A tyrosine on one of the target's helices marks this site on V-type ATP synthase subunit F, alongside an exposed strand edge, an acidic loop and a further helical surface. The binder is a nanobody. Nothing here is measured: every structure and outcome is a computed prediction.

Target sequence: MNKMIVITKSDQVDGFRLAGVDAIGVDDIETVEGLIKSWLKSREQVLLALDDGLFSMLDKDLVNKVYASDDLMLVTIPDRVMSGGENARRKQIYEMIRHATGVQIRFKGENNG

Starting nanobody: QVQLQESGGGLVQAGDSLRLSCAASGRTSNILVMGWFRQAPGKEREFVAASFYATYYADSVKGRFTISRNNAKNTVYLQMNSLKPEDTAVYYCVASKMFTEKLVREREFYPYWGQGTQVTVSS

Computed backbone of the complex, before any changes:
């Protein structure tokens, strides 16, 4: 079973955490790269959902190491939101997670988005 | 350490249909995207279709080809209808443990490739 983590900007992270998703708020690329290097070294089985803008900034050699890893899966999600689009972004992330893991992420209570 | 094996290629006439299959084996739990590329004689490999939570198609095959998956069997299919002589190519199954929508059509995005199956469409 894969551990699933979202990496997104610090001002967006609380929405994922309220949804019960492990999320890390990051505003600089060096922190993202440090986390990825740590997961590669530990060989944890991780599904990483990474903000697309942050993915674009990753060191190319590190991306190649992710390609070579048997343990790390990576999906990118749009970092841009249309007007009112944060819910659409979260829905896309949840659909990718459902397809990747077979686990549907839902909350108890009707007011969770 | 993923192995991809295509099947279902062959010789058909223009207008016919053909269904390709590709089974993945090995460490398949990490596969997110499966898809198809093709290479016509004397041309570069080109994107045909890919499947993850959504499906993606090259413009030249939209409406004629349909990609589908059986995730329990780690198998991807390509239903090819209304075949044309220009569809003649070696068809390669591809897979990736990554997904980014902007790169899903690029051949460099896919570390895993099958050996290919020949499709020949005669007029």
């Amino acid at each position: 079973m894969n551990k699933m983590i979202v990496i997104t900007k610090s001002d967006q992270v609380d929405g994922f955490r309220l949804a019960g998703v492990d999320a890390i708020g990051v505003d600089d690329i060096e922190t993202v790269e440090g986390l990825i290097k740590s997961w590669l070294k530990s060989r944890e089985q991780v599904l990483l959902a990474l903000d697309d803008g942050l993915f674009s900034m990753l060191d190319k050699d590190l991306v190649n190491k992710v390609y070579a890893s048997d343990d790390l899966m990576l999906v990118t999600i749009p970092d841009r939101v249309m007007s009112g689009g944060e819910n659409a972004r979260r829905k896309q992330i949840y659909e990718m997670i459902r397809h990747a893991t077979g686990v549907q992420i839902r909350f108890k209570g009707e007011n969770n988005g | 350490q993923v192995q991809l094996q295509e099947s279902g290629g062959g010789l058909v006439q223009a207008g016919d249909s053909l269904r390709l299959s590709c089974a993945a084996s090995g460490r398949t739990s990490n596969i997110l995207v499966m898809g198809w590329f093709r290479q016509a004689p004397g041309k570069e490999r080109e994107f045909v279709a890919a499947s993850f939570y959504a499906t993606y198609y090259a413009d030249s095959v939209k409406g004629r080809f349909t990609i589908s998956r059986n995730n329990a069997k780690n198998t991807v299919y390509l239903q090819m209808n209304s075949l044309k002589p220009e569809d003649t190519a070696v068809y390669y199954c591809v897979a990736s443990k990554m997904f980014t929508e902007k790169l899903v059509r690029e051949r460099e995005f896919y570390p895993y490739w099958g050996q290919g199956t020949q499709v020949t469409v005669s007029s």

Numbering runs sequentially along each chain, without an antibody scheme. Every change is in the binder, and each round builds on, and is compared with, the best design so far.

Q: Round 1 is p.Asn30Met + p.Phe99Leu. Asn30 in CDR1 hydrogen-bonds to the backbone of target Asp70 and touches Met73. Phe99 in CDR3 pairs its backbone with target Leu74 and Thr76 and rests against Val75 and Met96. What happens to predicted affinity?

A: It falls sharply, and the binder cannot be placed reliably. The missing amide, the missing ring or both could be responsible.

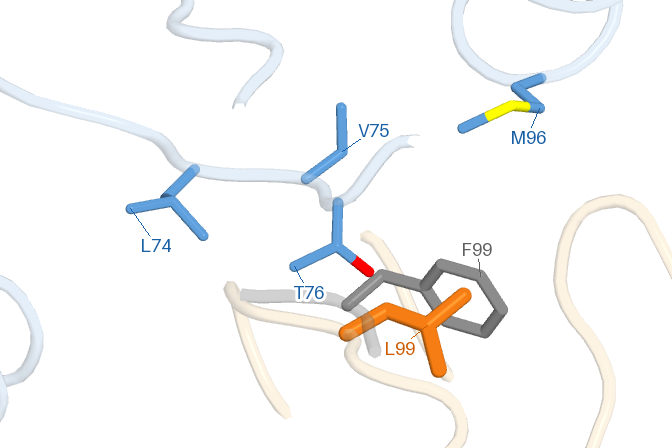
The p.Phe99Leu change, with the old side chain gray, the new one orange and target Leu74, Val75, Thr76 and Met96 blue. Only one of the repeated predictions is pictured each time, with dashes for its possible hydrogen bonds; the text follows the consensus of the predictions, so the two can differ.

Q: Met98 in CDR3 nestles against target Val66, Tyr67 and Leu74. Is predicted binding lower or higher after p.Met98Phe?

A: Lower, with no dependable arrangement to inspect. A rigid, bulky ring may fit this hydrophobic patch poorly.

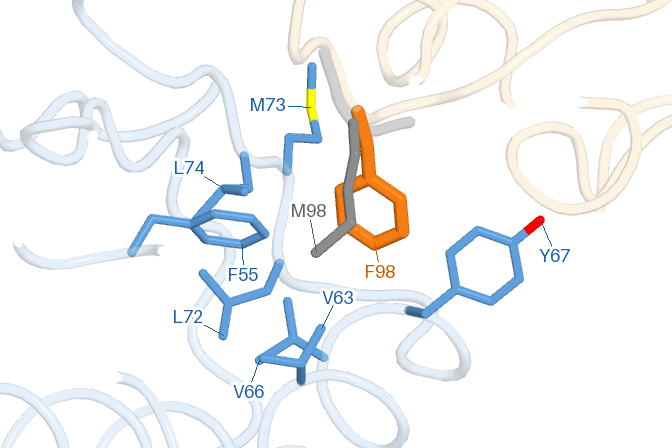
The p.Met98Phe change near target Phe55, Val66, Tyr67 and Leu74.

Q: Tyr53 in CDR2 hydrogen-bonds to target Gln92 and lies along Glu95, Met96 and His99. How does p.Tyr53Thr affect modelled recognition?

A: Recognition suffers, and the binder's position becomes uncertain. Threonine is probably too short to cover this stretch of helix.

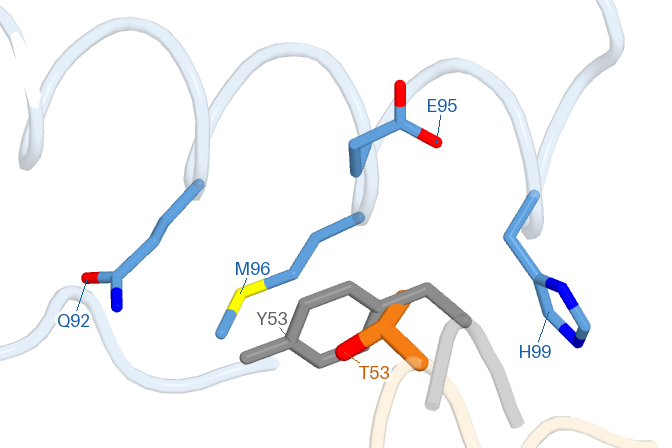
The p.Tyr53Thr change beside target Gln92, Glu95, Met96 and His99.

Q: Round 4, p.Tyr53Arg + p.Lys97Val, replaces that same tyrosine and CDR3's Lys97, which touches target Tyr67 and Ser69 and hydrogen-bonds to their backbones. How is it predicted to fare?

A: Far worse, leaving no trustworthy contacts. Arginine lacks an aromatic ring and valine's side chain cannot hydrogen-bond, so either may contribute.

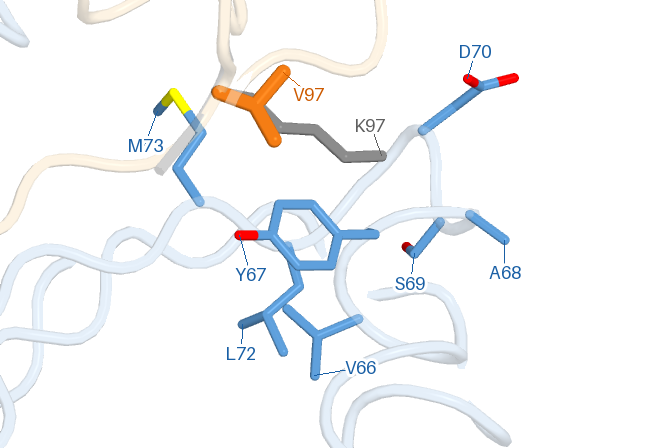
The p.Lys97Val change, overlaid on the earlier design's pose, near target Tyr67, Ser69 and Asp70.

Q: Binder Asn30 meets the backbone of target Asp70 and leans on Met73. What does p.Asn30Arg do to predicted affinity?

A: Nothing meaningful, so the starting design stays. Arg30 still touches target Met73 but lacks the hydrogen bond, and binder Lys97 loses hold of target Tyr67. Those lost contacts appear dispensable here.

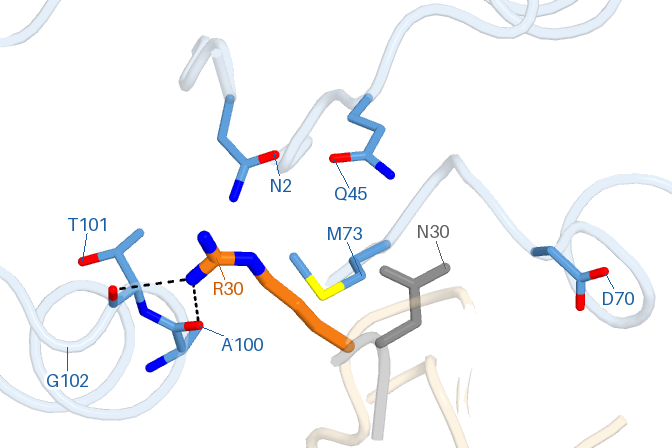
The p.Asn30Arg change near target Gln45, Asp70 and Met73.

Q: Leu32 in CDR1 touches target Met73 and Ala100, while binder Tyr53 bonds to target Gln92. Is computed binding lower or higher after p.Leu32Met + p.Tyr53Phe?

A: Lower, and the complex is poorly defined. Losing tyrosine's hydroxyl may matter, but its effect cannot be separated from that of the more flexible methionine.

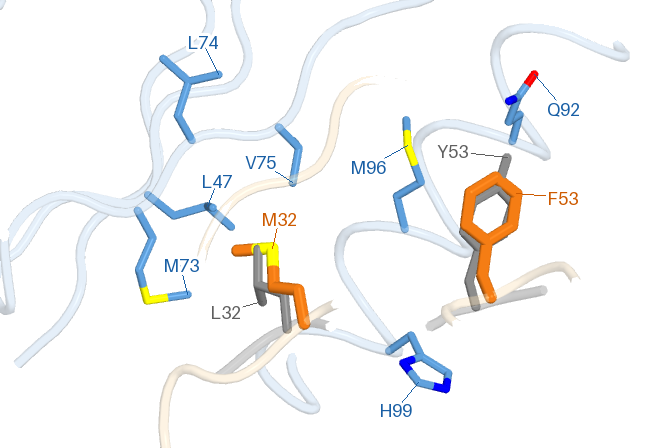
The p.Leu32Met + p.Tyr53Phe changes near target Met73, Gln92, Met96 and His99.

Q: Returning to binder Met98, against target Val66, Tyr67 and Leu74, can you explain the predicted effect of p.Met98Ala on recognition?

A: Recognition suffers, and no reliable placement emerges. Alanine probably leaves the patch uncovered. Since phenylalanine also loses ground, an intermediate size seems preferable.

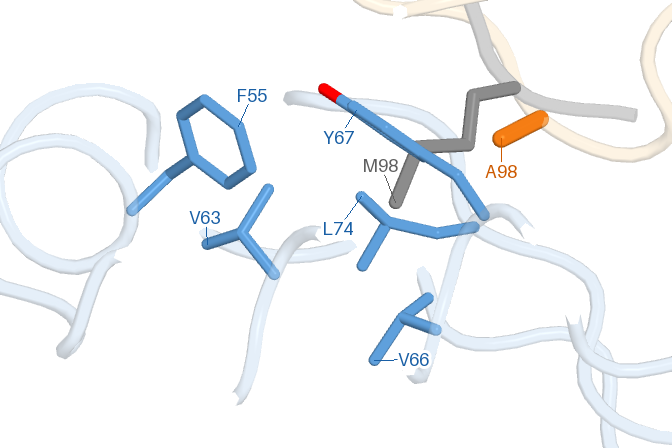
The p.Met98Ala change facing target Phe55, Val66, Tyr67 and Leu74.

Q: Binder Leu32 contacts target Met73 and Ala100, and binder Phe99 lies along the target strand, touching Val75 and Met96. How does p.Leu32Met + p.Phe99Leu fare in the prediction?

A: Far worse, with uncertain geometry. Both variants carrying Leu99 drop steeply, which casts suspicion on losing the ring, though neither isolates it.

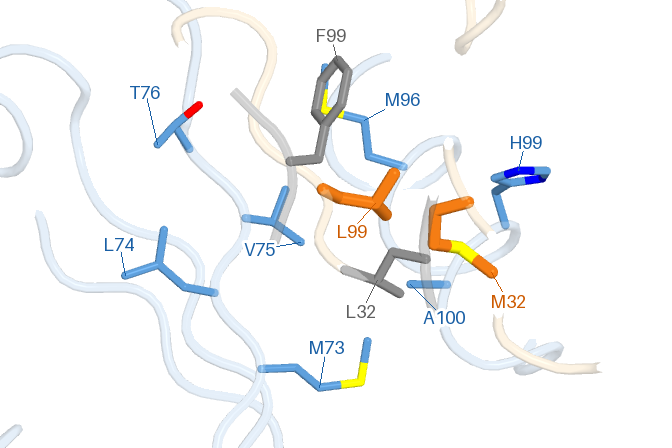
The p.Leu32Met + p.Phe99Leu changes beside target Met73, Val75, Met96 and Ala100.

Q: Arg27 in CDR1 forms a salt bridge with target Asp70. What does p.Arg27Leu do to expected affinity?

A: Affinity holds steady, and the change is set aside. Leu27 touches target Asp70 without pairing charges, suggesting that the bridge adds little.

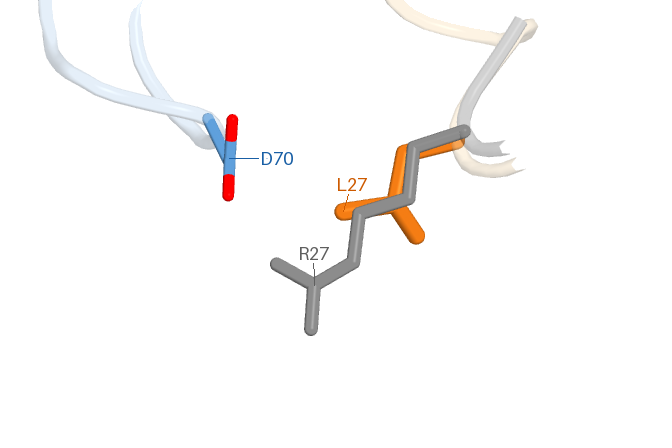
The p.Arg27Leu change beside target Asp70.

Q: Ser29 in CDR1 only grazes target Met73. Is predicted binding lower or higher after p.Ser29Pro?

A: Essentially the same, so serine stays. Proline makes equally faint contact, and the loop seems to tolerate its stiffer backbone.

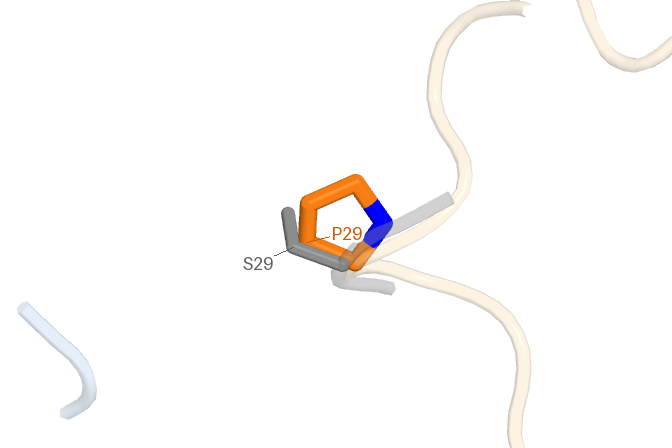
The p.Ser29Pro change, with no target residue near enough to draw.

Q: Binder Tyr53 covers target Gln92, Glu95, Met96 and His99. How does p.Tyr53Trp affect modelled recognition?

A: Recognition looks much the same, and tyrosine stays. Trp53 covers the same residues without the hydrogen bond to target Gln92. Elsewhere, binder Thr100 and Phe109 reach target Phe55 and Tyr67, respectively. A broad aromatic face may make up for the missing bond.

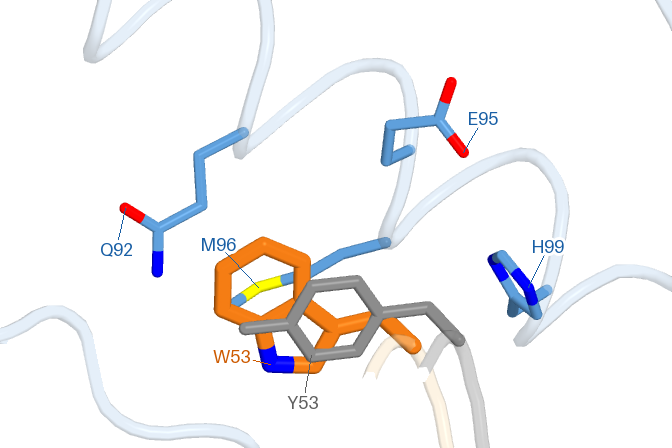
The p.Tyr53Trp change along target Gln92, Glu95, Met96 and His99.

Q: Phe52 in CDR2 sits against target Val75, Met96, His99 and Ala100, and binder Leu32 against target Met73 and Ala100. How is p.Leu32Ile + p.Phe52Leu expected to fare?

A: Far worse, with no credible placement. Reshaping both side chains may spoil a shared hydrophobic surface, though their separate effects are unknown.

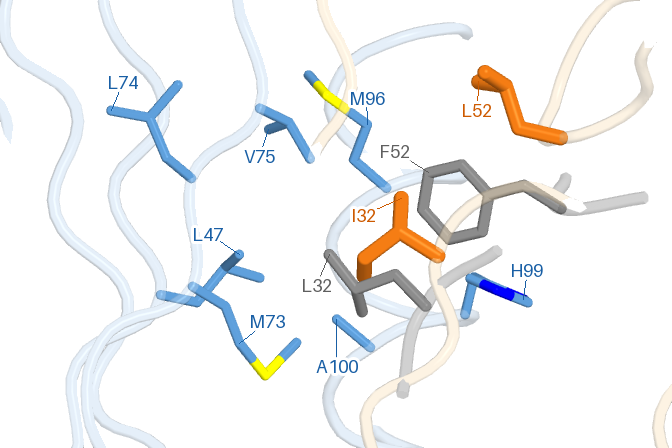
The p.Leu32Ile + p.Phe52Leu changes near target Met73, Val75, Met96, His99 and Ala100.

Q: Binder Arg27 pairs its charge with target Asp70. What does p.Arg27Tyr do to predicted affinity?

A: Nothing meaningful, so arginine stays. Tyr27 hydrogen-bonds to target Gln45, while binder Lys97 gains a salt bridge to target Asp70 and stops resting against Tyr67. These exchanges may cancel out.

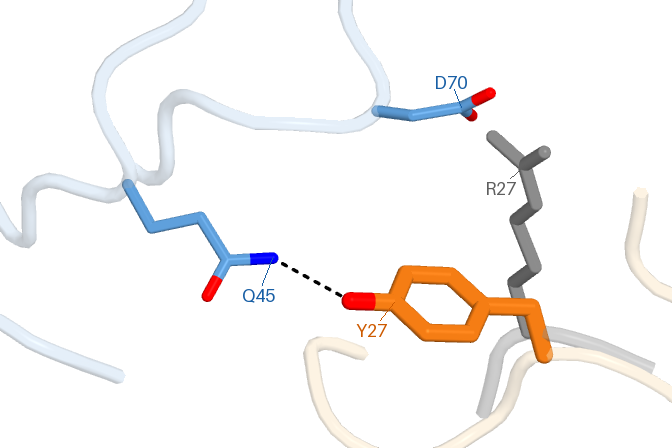
The p.Arg27Tyr change near target Gln45 and Asp70.

Q: Thr100 in CDR3 touches and hydrogen-bonds to target Thr76. Is computed binding lower or higher after p.Thr100Met?

A: Lower, and the new contacts cannot be trusted. Methionine is longer and has no hydroxyl, so this spot probably prefers something small and polar.

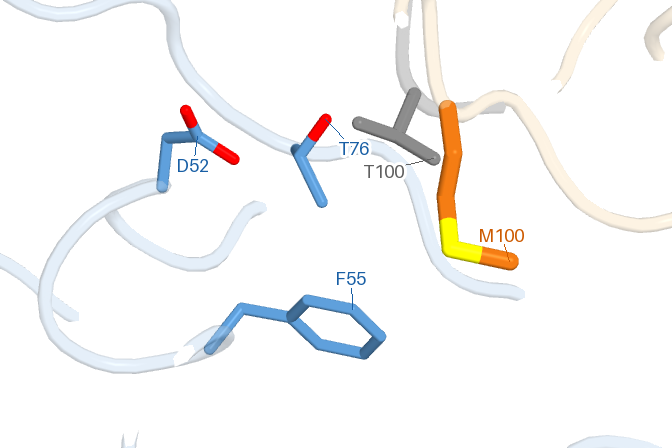
The p.Thr100Met change near target Asp52, Phe55 and Thr76.

Q: Binder Lys97 reaches the backbones of target Tyr67 and Ser69. Can you explain the predicted effect of p.Lys97Asn on recognition?

A: Recognition improves greatly, making this the best design so far. Asn97 hydrogen-bonds to the backbones of target Val66 and Leu72, touches Tyr67 and pairs its own backbone with Leu74. Binder Asn30 and Phe109 also settle against target Asp70 and Tyr67, respectively. The short amide probably lets CDR3 sit closer to the strand while satisfying backbone groups, something valine's side chain cannot do.

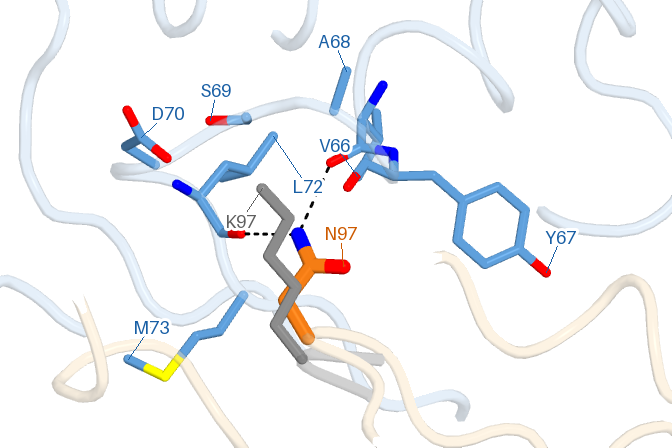
The p.Lys97Asn change among target Val66, Tyr67, Ser69 and Leu72.

Q: With Asn97 in place, binder Met98 touches target Phe55, Val66, Tyr67 and Leu74, and CDR3's Lys102 forms a salt bridge with target Asp52. How is p.Met98Ile + p.Lys102Arg predicted to fare?

A: Better, and both changes carry forward. Ile98 keeps the same neighbours, Arg102 keeps the bridge while pressing against target Asp52, and binder Glu101 gains a hydrogen bond to target Gln92. Isoleucine's lower flexibility or arginine's broader charged group could help, but neither is tested alone.

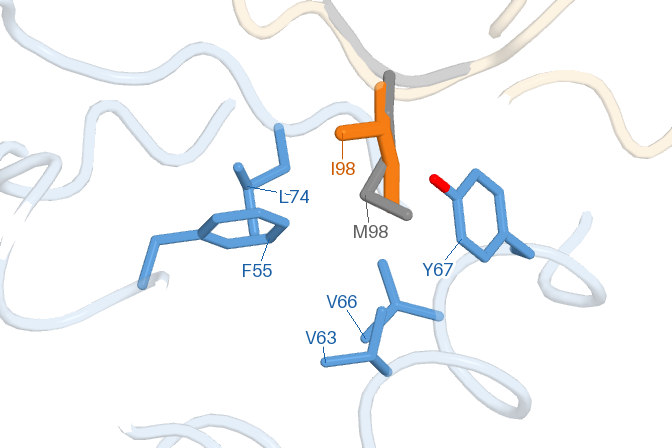
The p.Met98Ile change against target Phe55, Val66, Tyr67 and Leu74.

Q: Glu101 in CDR3 now hydrogen-bonds to target Gln92. What does p.Glu101Gln do to expected affinity?

A: It holds steady, and glutamate stays. Glutamine makes the same bond, so the charge seems unnecessary.

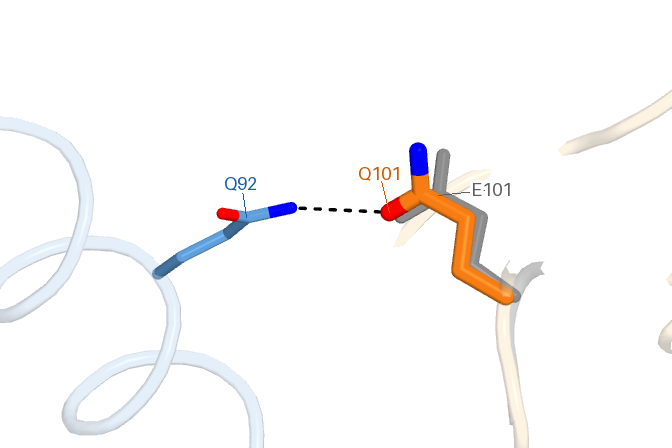
The p.Glu101Gln change beside target Gln92.

Q: Phe109 in CDR3 leans on target Tyr67. Is predicted binding lower or higher after p.Phe109Leu?

A: Higher, and the change is kept. Leu109 still touches target Tyr67, which gains a hydrogen bond with the backbone of binder Glu108. The smaller side chain may let the loop draw closer.

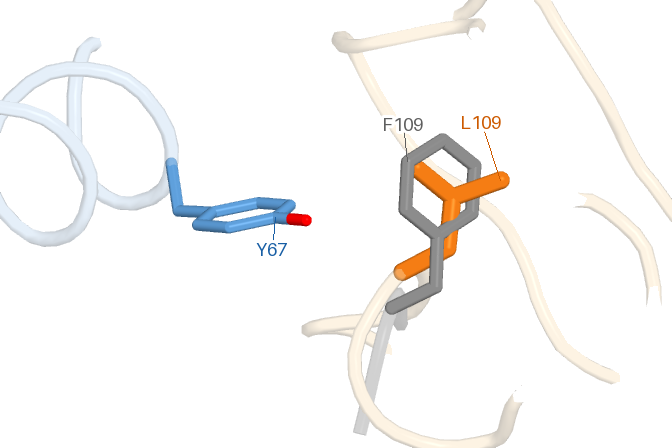
The p.Phe109Leu change beside target Tyr67.

Q: Binder Phe99 pairs its backbone with target Leu74 and Thr76 and touches Met96. How does p.Phe99Tyr affect modelled recognition?

A: Recognition looks essentially the same, so phenylalanine stays. Tyr99 preserves those contacts, suggesting that the ring suffices and the hydroxyl adds little.

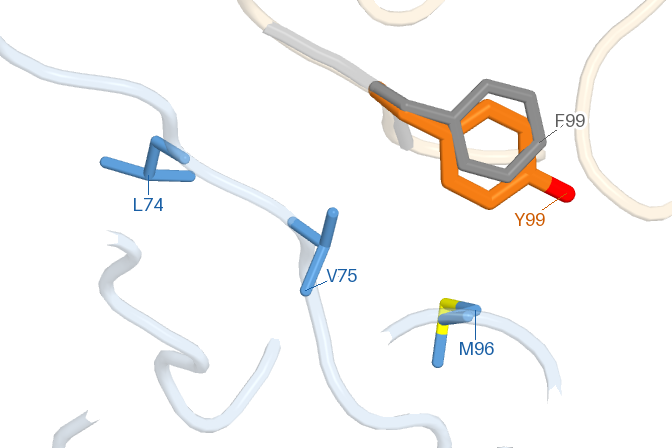
The p.Phe99Tyr change near target Leu74, Val75 and Met96.

The best design overall carries p.Lys97Asn + p.Met98Ile + p.Lys102Arg + p.Phe109Leu. It is predicted to fare far better than the start, and its interface is modelled with confidence.

Final nanobody: QVQLQESGGGLVQAGDSLRLSCAASGRTSNILVMGWFRQAPGKEREFVAASFYATYYADSVKGRFTISRNNAKNTVYLQMNSLKPEDTAVYYCVASNIFTERLVRERELYPYWGQGTQVTVSS

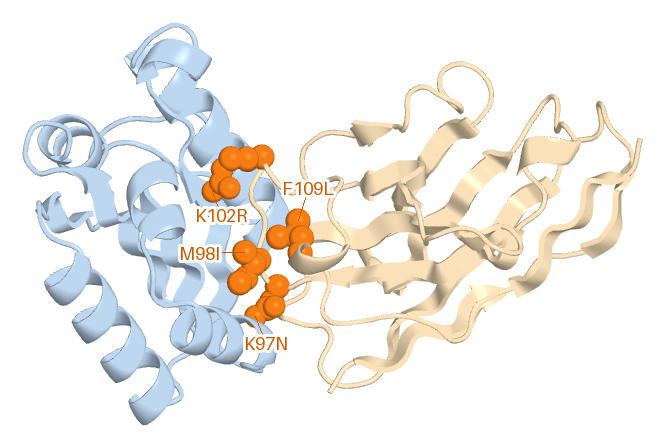
The whole final complex, with the target pale blue, the binder pale orange and side chains that differ from the start as orange spheres.

The predictions favor a CDR3 that pairs its backbone with target Leu74 and Thr76. Along that loop, they favor a short amide at 97, a medium-sized aliphatic side chain at 98, an aromatic ring at 99 and a small hydrogen-bonding residue at 100. Binder position 101 accepts an acid or an amide, a positive charge at 102 meets target Asp52, and leucine at 109 suits target Tyr67 better than phenylalanine does.

Outside CDR3, the predictions favor keeping binder Leu32 and Phe52 on the target's hydrophobic surface around Met73, Met96 and Ala100, although that evidence comes from paired changes. Binder position 53 accepts tyrosine or tryptophan, while 27, 29 and 30 tolerate the single changes tried without benefit. The predictions argue against alanine or phenylalanine at 98, threonine at 53, methionine at 100 and, less certainly, trading the rings at 52 and 99 for leucine.